# Side-chain replacements in a minibinder against a Euzebya CBS domain

The target was a CBS domain sequence from Euzebya, annotated as inosine-5'-monophosphate dehydrogenase. Its site comprised two helical stretches, Ile78 to Leu85 and Thr107 to Arg125, and the loop residues Gln88 to Asn90.

Target sequence: MQVQYFMTPDPKVVSPDETVDAAWDRMASIQAHHLPVVEDGVLIGIISDRDLRDDLDGLVRDVMTREPITVRPEDGLIEAGKVLLSNQINAVPVVDGNGILVGVLTTTNCLIAMIQLNHELELARS

Starting binder, 87 residues: MSKEEIIKEFRKVVREFRDYLRENMDLEDEDVRNAYEFIEKLIKKEEVDFNDFIKANFYAGILATYGDERVLEFWSELLRLAEAFGQ

Binding was never measured; all structures and outcomes here were computational predictions. Each step applied one or more replacements to the running best, which changed only when a variant improved on it.

## Helix 3 and the flanking contacts

The first step, I54R, brought a predicted decline in binding. Binder Ile54 had rested against target Thr107 and Leu111, whereas the arginine met target Gln4 in a different binding arrangement. A long, charged side chain probably suited the original, largely nonpolar patch poorly.

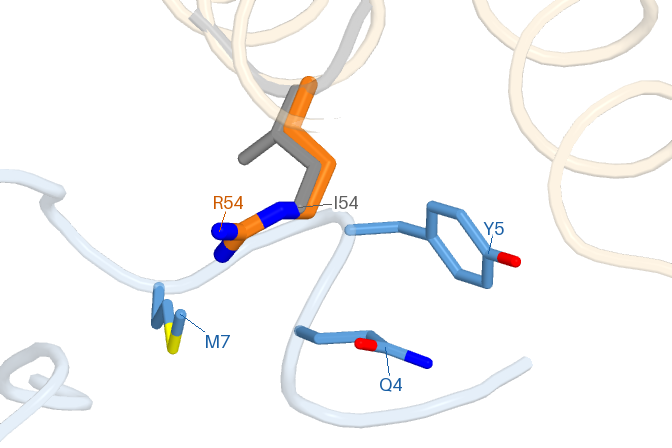
I54R near target Gln4, Tyr5 and Met7, with the old binder laid onto the new pose; the old side chain is gray, the new one orange and the target's residues blue. Here and below, any dashes link polar atoms that lie close in one sampled model; some don't hold up in repeat predictions, and the text doesn't count them.

The A64N+S76M variant was predicted to bind far less avidly than the running best. Binder Ala64 had grazed target Leu121, and Ser76 had hydrogen-bonded to target Asn118 and Glu122. Methionine lacks the hydroxyl for those bonds, but the variant could not be placed reliably, and neither replacement could be blamed alone.

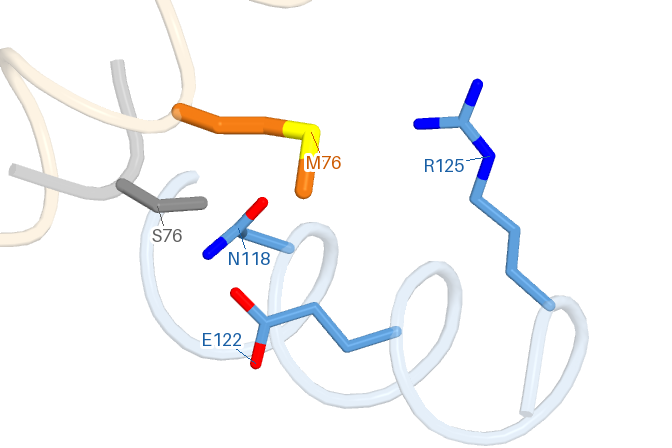
S76M with target Asn118, Glu122 and Arg125.

Predicted binding after F50Y was about the same. Both rings only brushed target Leu111, so the added hydroxyl apparently mattered little.

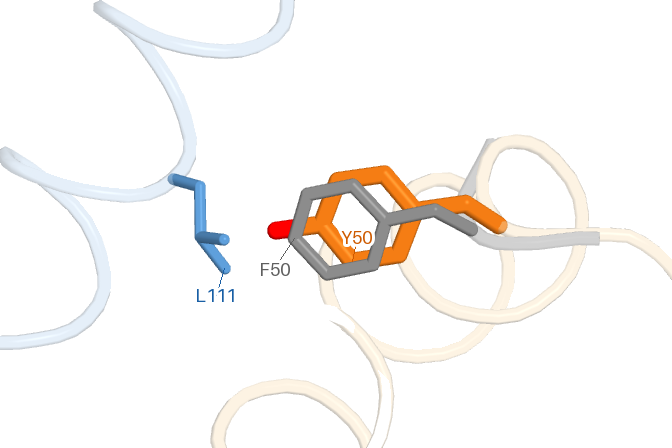
F50Y beside target Leu111.

Introducing D31P caused a large predicted decline. Asp31, on binder helix 2, had formed a salt bridge with target Lys82, while proline made no stable contact. Proline removed the charge and may also have disturbed the helix.

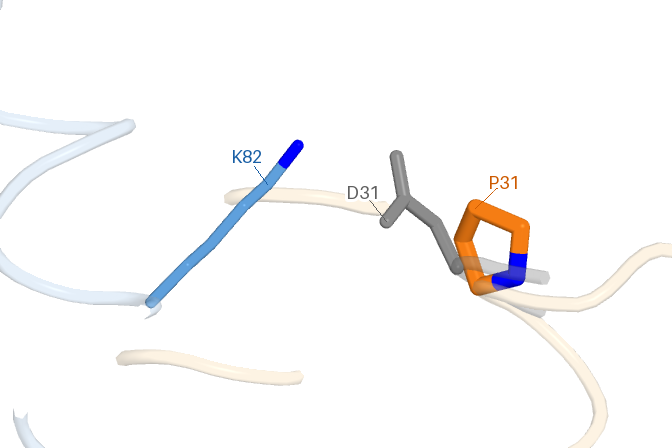
D31P with target Lys82.

The F58L variant was expected to bind more avidly, and it became the running best. Binder Phe58 had lain against target Ile78, Gly81, Leu85, Cys110 and Met114; leucine met Leu85, Thr107 and Cys110. A smaller hydrophobic side chain perhaps fitted more easily between the target's helices, despite touching less of them.

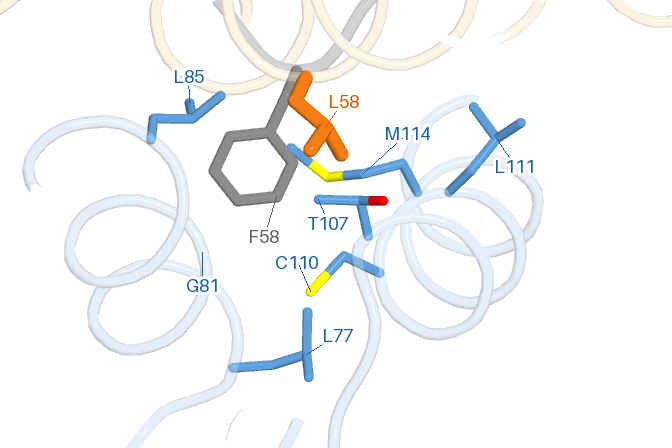
F58L among target Leu77, Gly81, Leu85, Thr107, Cys110, Leu111 and Met114.

## Helices 3 and 4 along the target's Thr107–Arg125 stretch

Modelled binding after N51H+A64M was weaker. Histidine kept binder Asn51's faint contact with target Asn90 but not with Thr107, and Met64 reached target Leu117. On binder helix 4, Leu79 and Ala82 gained contacts, but Leu72 left target Leu121 and Glu122, and Glu73 lost its salt bridge to target Arg125. The losses at that end may have outweighed the gains.

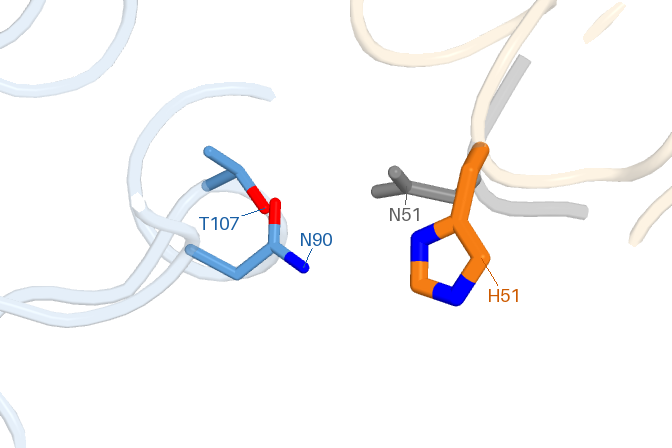
N51H with target Asn90 and Thr107.

With L72E+L79E came a steep fall in predicted binding. Binder Leu72 had lain against target Leu121, Glu122 and Arg125; Glu72 only formed a salt bridge with Arg125, which binder Glu73 lost. Glu79 stayed against target Ile115 and hydrogen-bonded to Asn118. These polar interactions seemingly could not repay the cost of putting charges on a hydrophobic face.

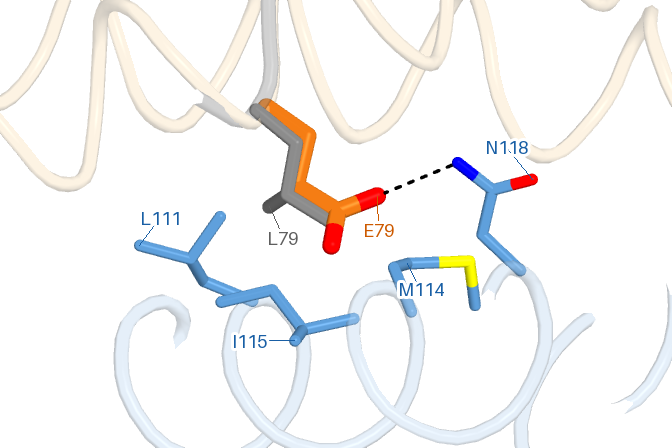
L79E with target Leu111, Met114, Ile115 and Asn118.

The N57K variant was expected to bind much less avidly. Binder Asn57 had sat against target Leu111 in the running best, and with lysine the complex could not be modelled with confidence. A longer, charged residue may have been hard to accommodate there.

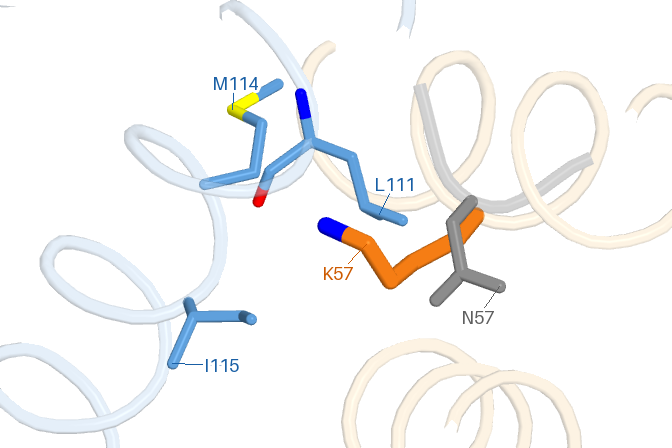
N57K laid onto the earlier pose, with target Leu111, Met114 and Ile115.

## Around target Lys82, Leu85 and Asn118

Predicted binding after D31N was far weaker. The salt bridge to target Lys82 dwindled to a marginal contact. Because asparagine is close to aspartate in shape, this pointed to the negative charge as the useful feature.

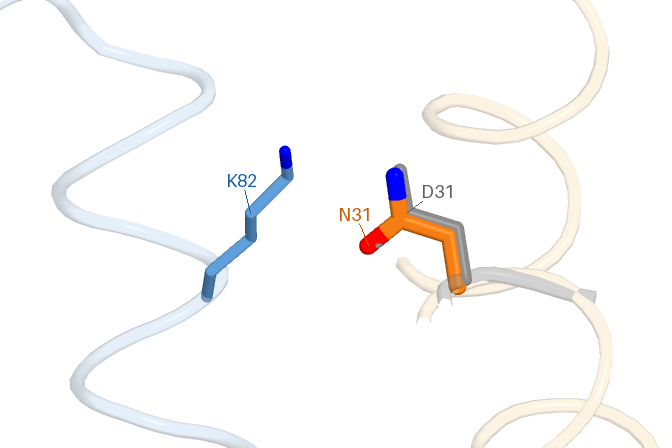
D31N with target Lys82.

Introducing L58W+S76Y produced a large predicted decline. Bulky rings replaced binder Leu58, near target Leu85, Thr107 and Cys110, and Ser76, the partner of target Asn118 and Glu122. Crowding was plausible, but no dependable arrangement emerged to show it.

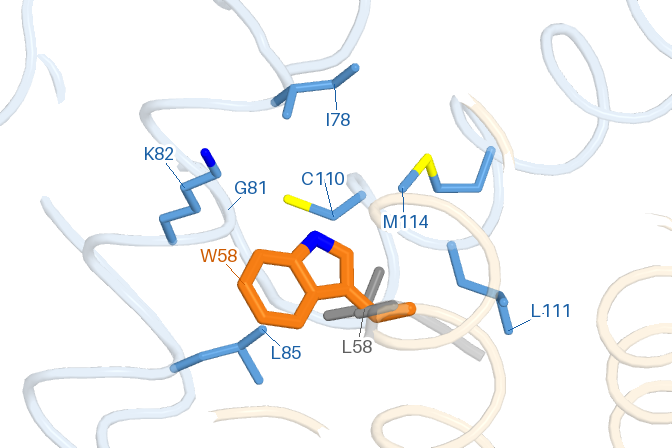
L58W laid onto the earlier pose, with target Ile78, Gly81, Lys82, Leu85, Cys110, Leu111 and Met114.

The L79S variant was predicted to bind less avidly. Serine hydrogen-bonded to target Asn118 but gave up the leucine's contact with Ile115. Despite new contacts elsewhere, binder Leu72 again left target Leu121 and Glu122, and the salt bridge from binder Glu73 broke. A nonpolar side chain here probably helped seat helix 4.

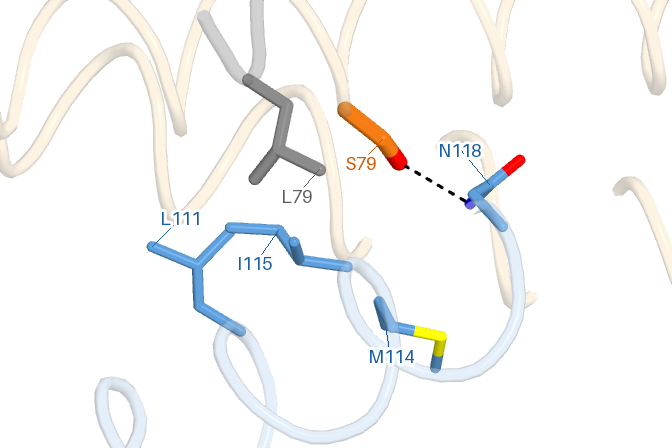
L79S with target Leu111, Met114, Ile115 and Asn118.

Modelled binding after L58W alone was far weaker. Tryptophan touched target Leu77, Ile78, Gly81, Leu85, Cys110 and Met114, a wider area than leucine had covered. The contacts did not explain the loss, although the order of leucine, phenylalanine and tryptophan suggested a limit on size.

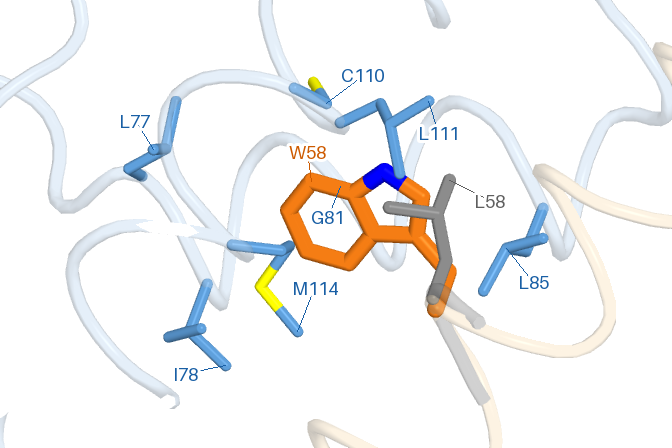
L58W among target Leu77, Ile78, Gly81, Leu85, Cys110, Leu111 and Met114.

The step to L58W+W75Y also brought a large predicted decline. Binder Trp75 had rested on target Met114, Leu117 and Asn118, but the variant's position was too uncertain to assign new contacts. Since L58W was damaging by itself, little could be inferred about the tyrosine.

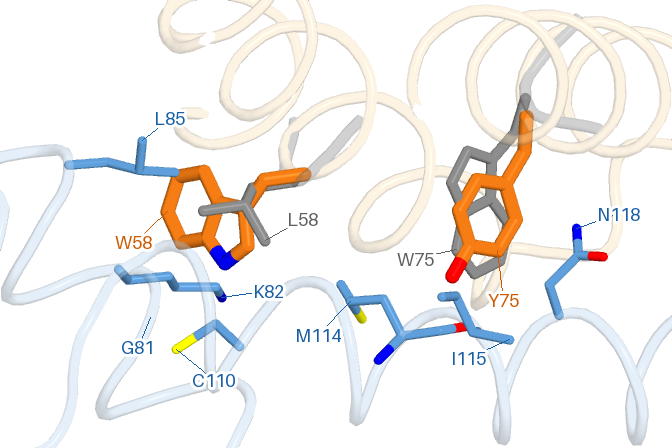
L58W+W75Y laid onto the earlier pose, with target Gly81, Lys82, Leu85, Cys110, Met114, Ile115 and Asn118.

The D31Y variant was predicted to bind less avidly. Tyrosine leaned on target Lys82 without a salt bridge, and binder Lys55 gained a hydrogen bond to target Asn90. These contacts may have partly offset the missing charge, as the decline was milder than with proline or asparagine.

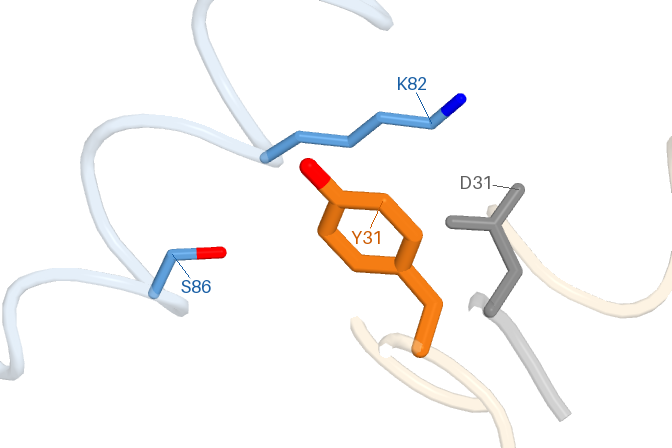
D31Y with target Lys82 and Ser86.

Predicted binding after L58F+I62M was weaker. The restored phenylalanine met target Ile78, Gly81, Lys82, Leu85 and Met114, while Met62 added Ile78 to the isoleucine's contact with Lys82. The result agreed with the earlier preference for leucine at binder position 58, leaving the methionine's own effect unresolved.

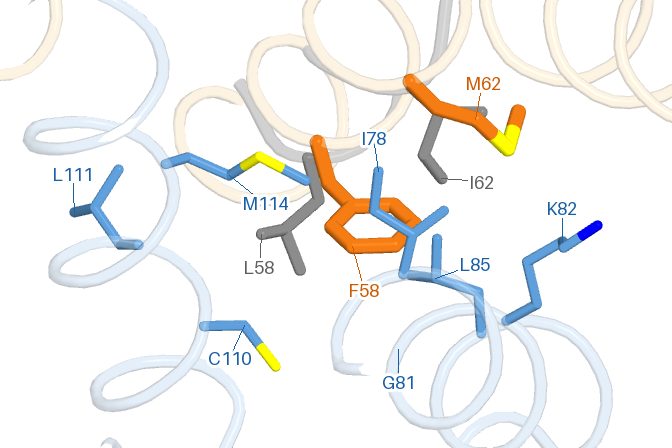
L58F+I62M with target Ile78, Gly81, Lys82, Leu85, Cys110, Leu111 and Met114.

## The target loop and the helical surfaces beside it

Introducing N51L+K55G gave no real shift in predicted binding. Binder Leu51 settled against target Leu84, Leu85 and Gln88, while glycine kept only a trace of Lys55's contact with Leu85. The binder moved, gaining nonpolar contacts through Phe50 and Ile54 but losing others, including the salt bridge from its Asp31. Gains and losses apparently balanced, and the pair was not kept.

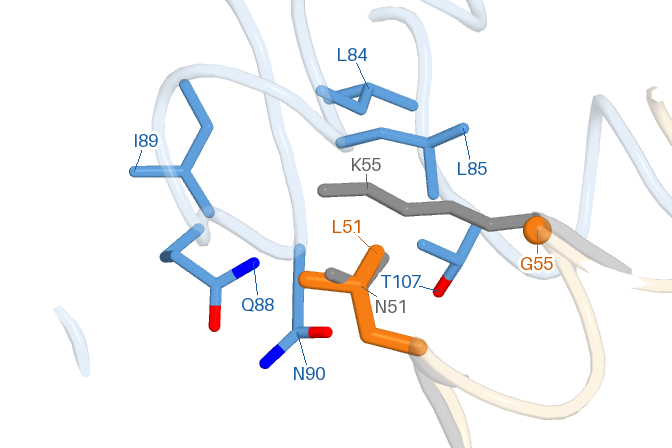
N51L+K55G with target Leu84, Leu85, Gln88, Ile89, Asn90 and Thr107, the old binder laid onto the new pose.

The N51Q+W75F variant was expected to bind more avidly, and it became the running best. Gln51, longer than asparagine, lay against target Asn90 and hydrogen-bonded to Thr107. Phe75 kept the tryptophan's contacts and added target Leu121. Binder Phe50, Lys55 and Thr65 also gained contacts, while Asn57 left target Leu111 and Glu73 lost its salt bridge. Either replacement, or both, could have been responsible.

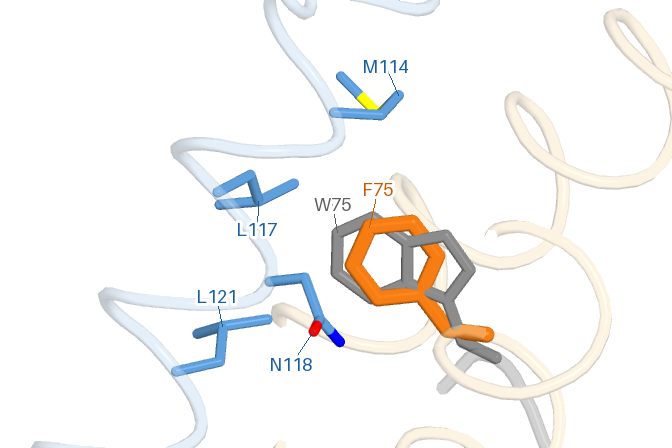
W75F with target Met114, Leu117, Asn118 and Leu121.

Predicted binding after D31E was about the same, so aspartate stayed. Glutamate rested against target Lys82 without a defined salt bridge. As it was the only tolerated replacement here, a nearby negative charge seemed to matter more than exact pairing.

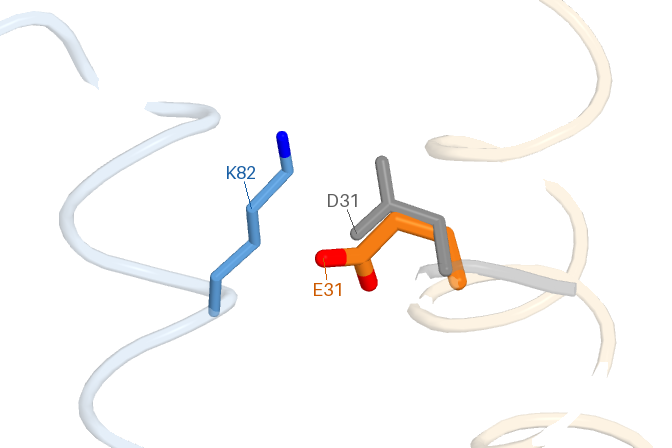
D31E with target Lys82.

## The interface as a whole

The best design carried F58L+N51Q+W75F. Its interface was modelled with confidence, and it was predicted to bind far better than the starting binder.

Final sequence: MSKEEIIKEFRKVVREFRDYLRENMDLEDEDVRNAYEFIEKLIKKEEVDFQDFIKANLYAGILATYGDERVLEFFSELLRLAEAFGQ

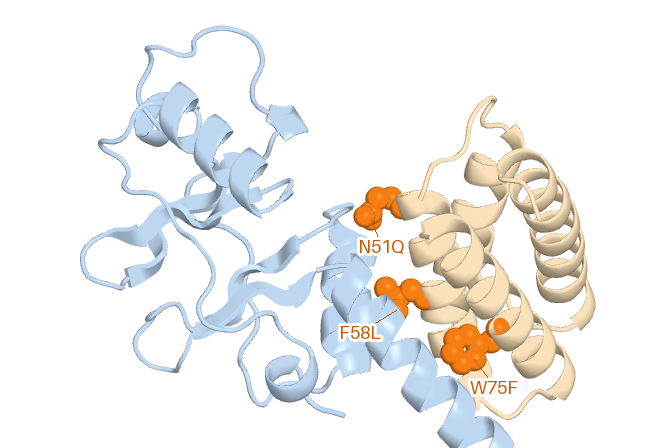
The final complex, with the target pale blue, the binder pale orange and side chains differing from the start as orange spheres.

The predictions favored a hydrophobic core of moderately sized side chains. On binder helix 3, this meant Leu58 against target Gly81, Leu85, Cys110 and Met114, and Ile54 against target Thr107 and Leu111. On helix 4, it meant Leu72, Phe75 and Leu79 along the target surface from Met114 to Arg125.

Around that core, they favored an acidic residue at binder position 31, facing target Lys82. The best design also held hydrogen bonds from binder Gln51 to target Thr107 and from binder Ser76 to target Asn118 and Glu122, although neither position was tested alone.

The changes they disfavored in the binder were aromatic bulk at 58, positive charge at 54 or 57, neutral residues at 31, serine at 79, and glutamates together at 72 and 79. Wider contact or an extra hydrogen bond did not by itself improve predicted binding.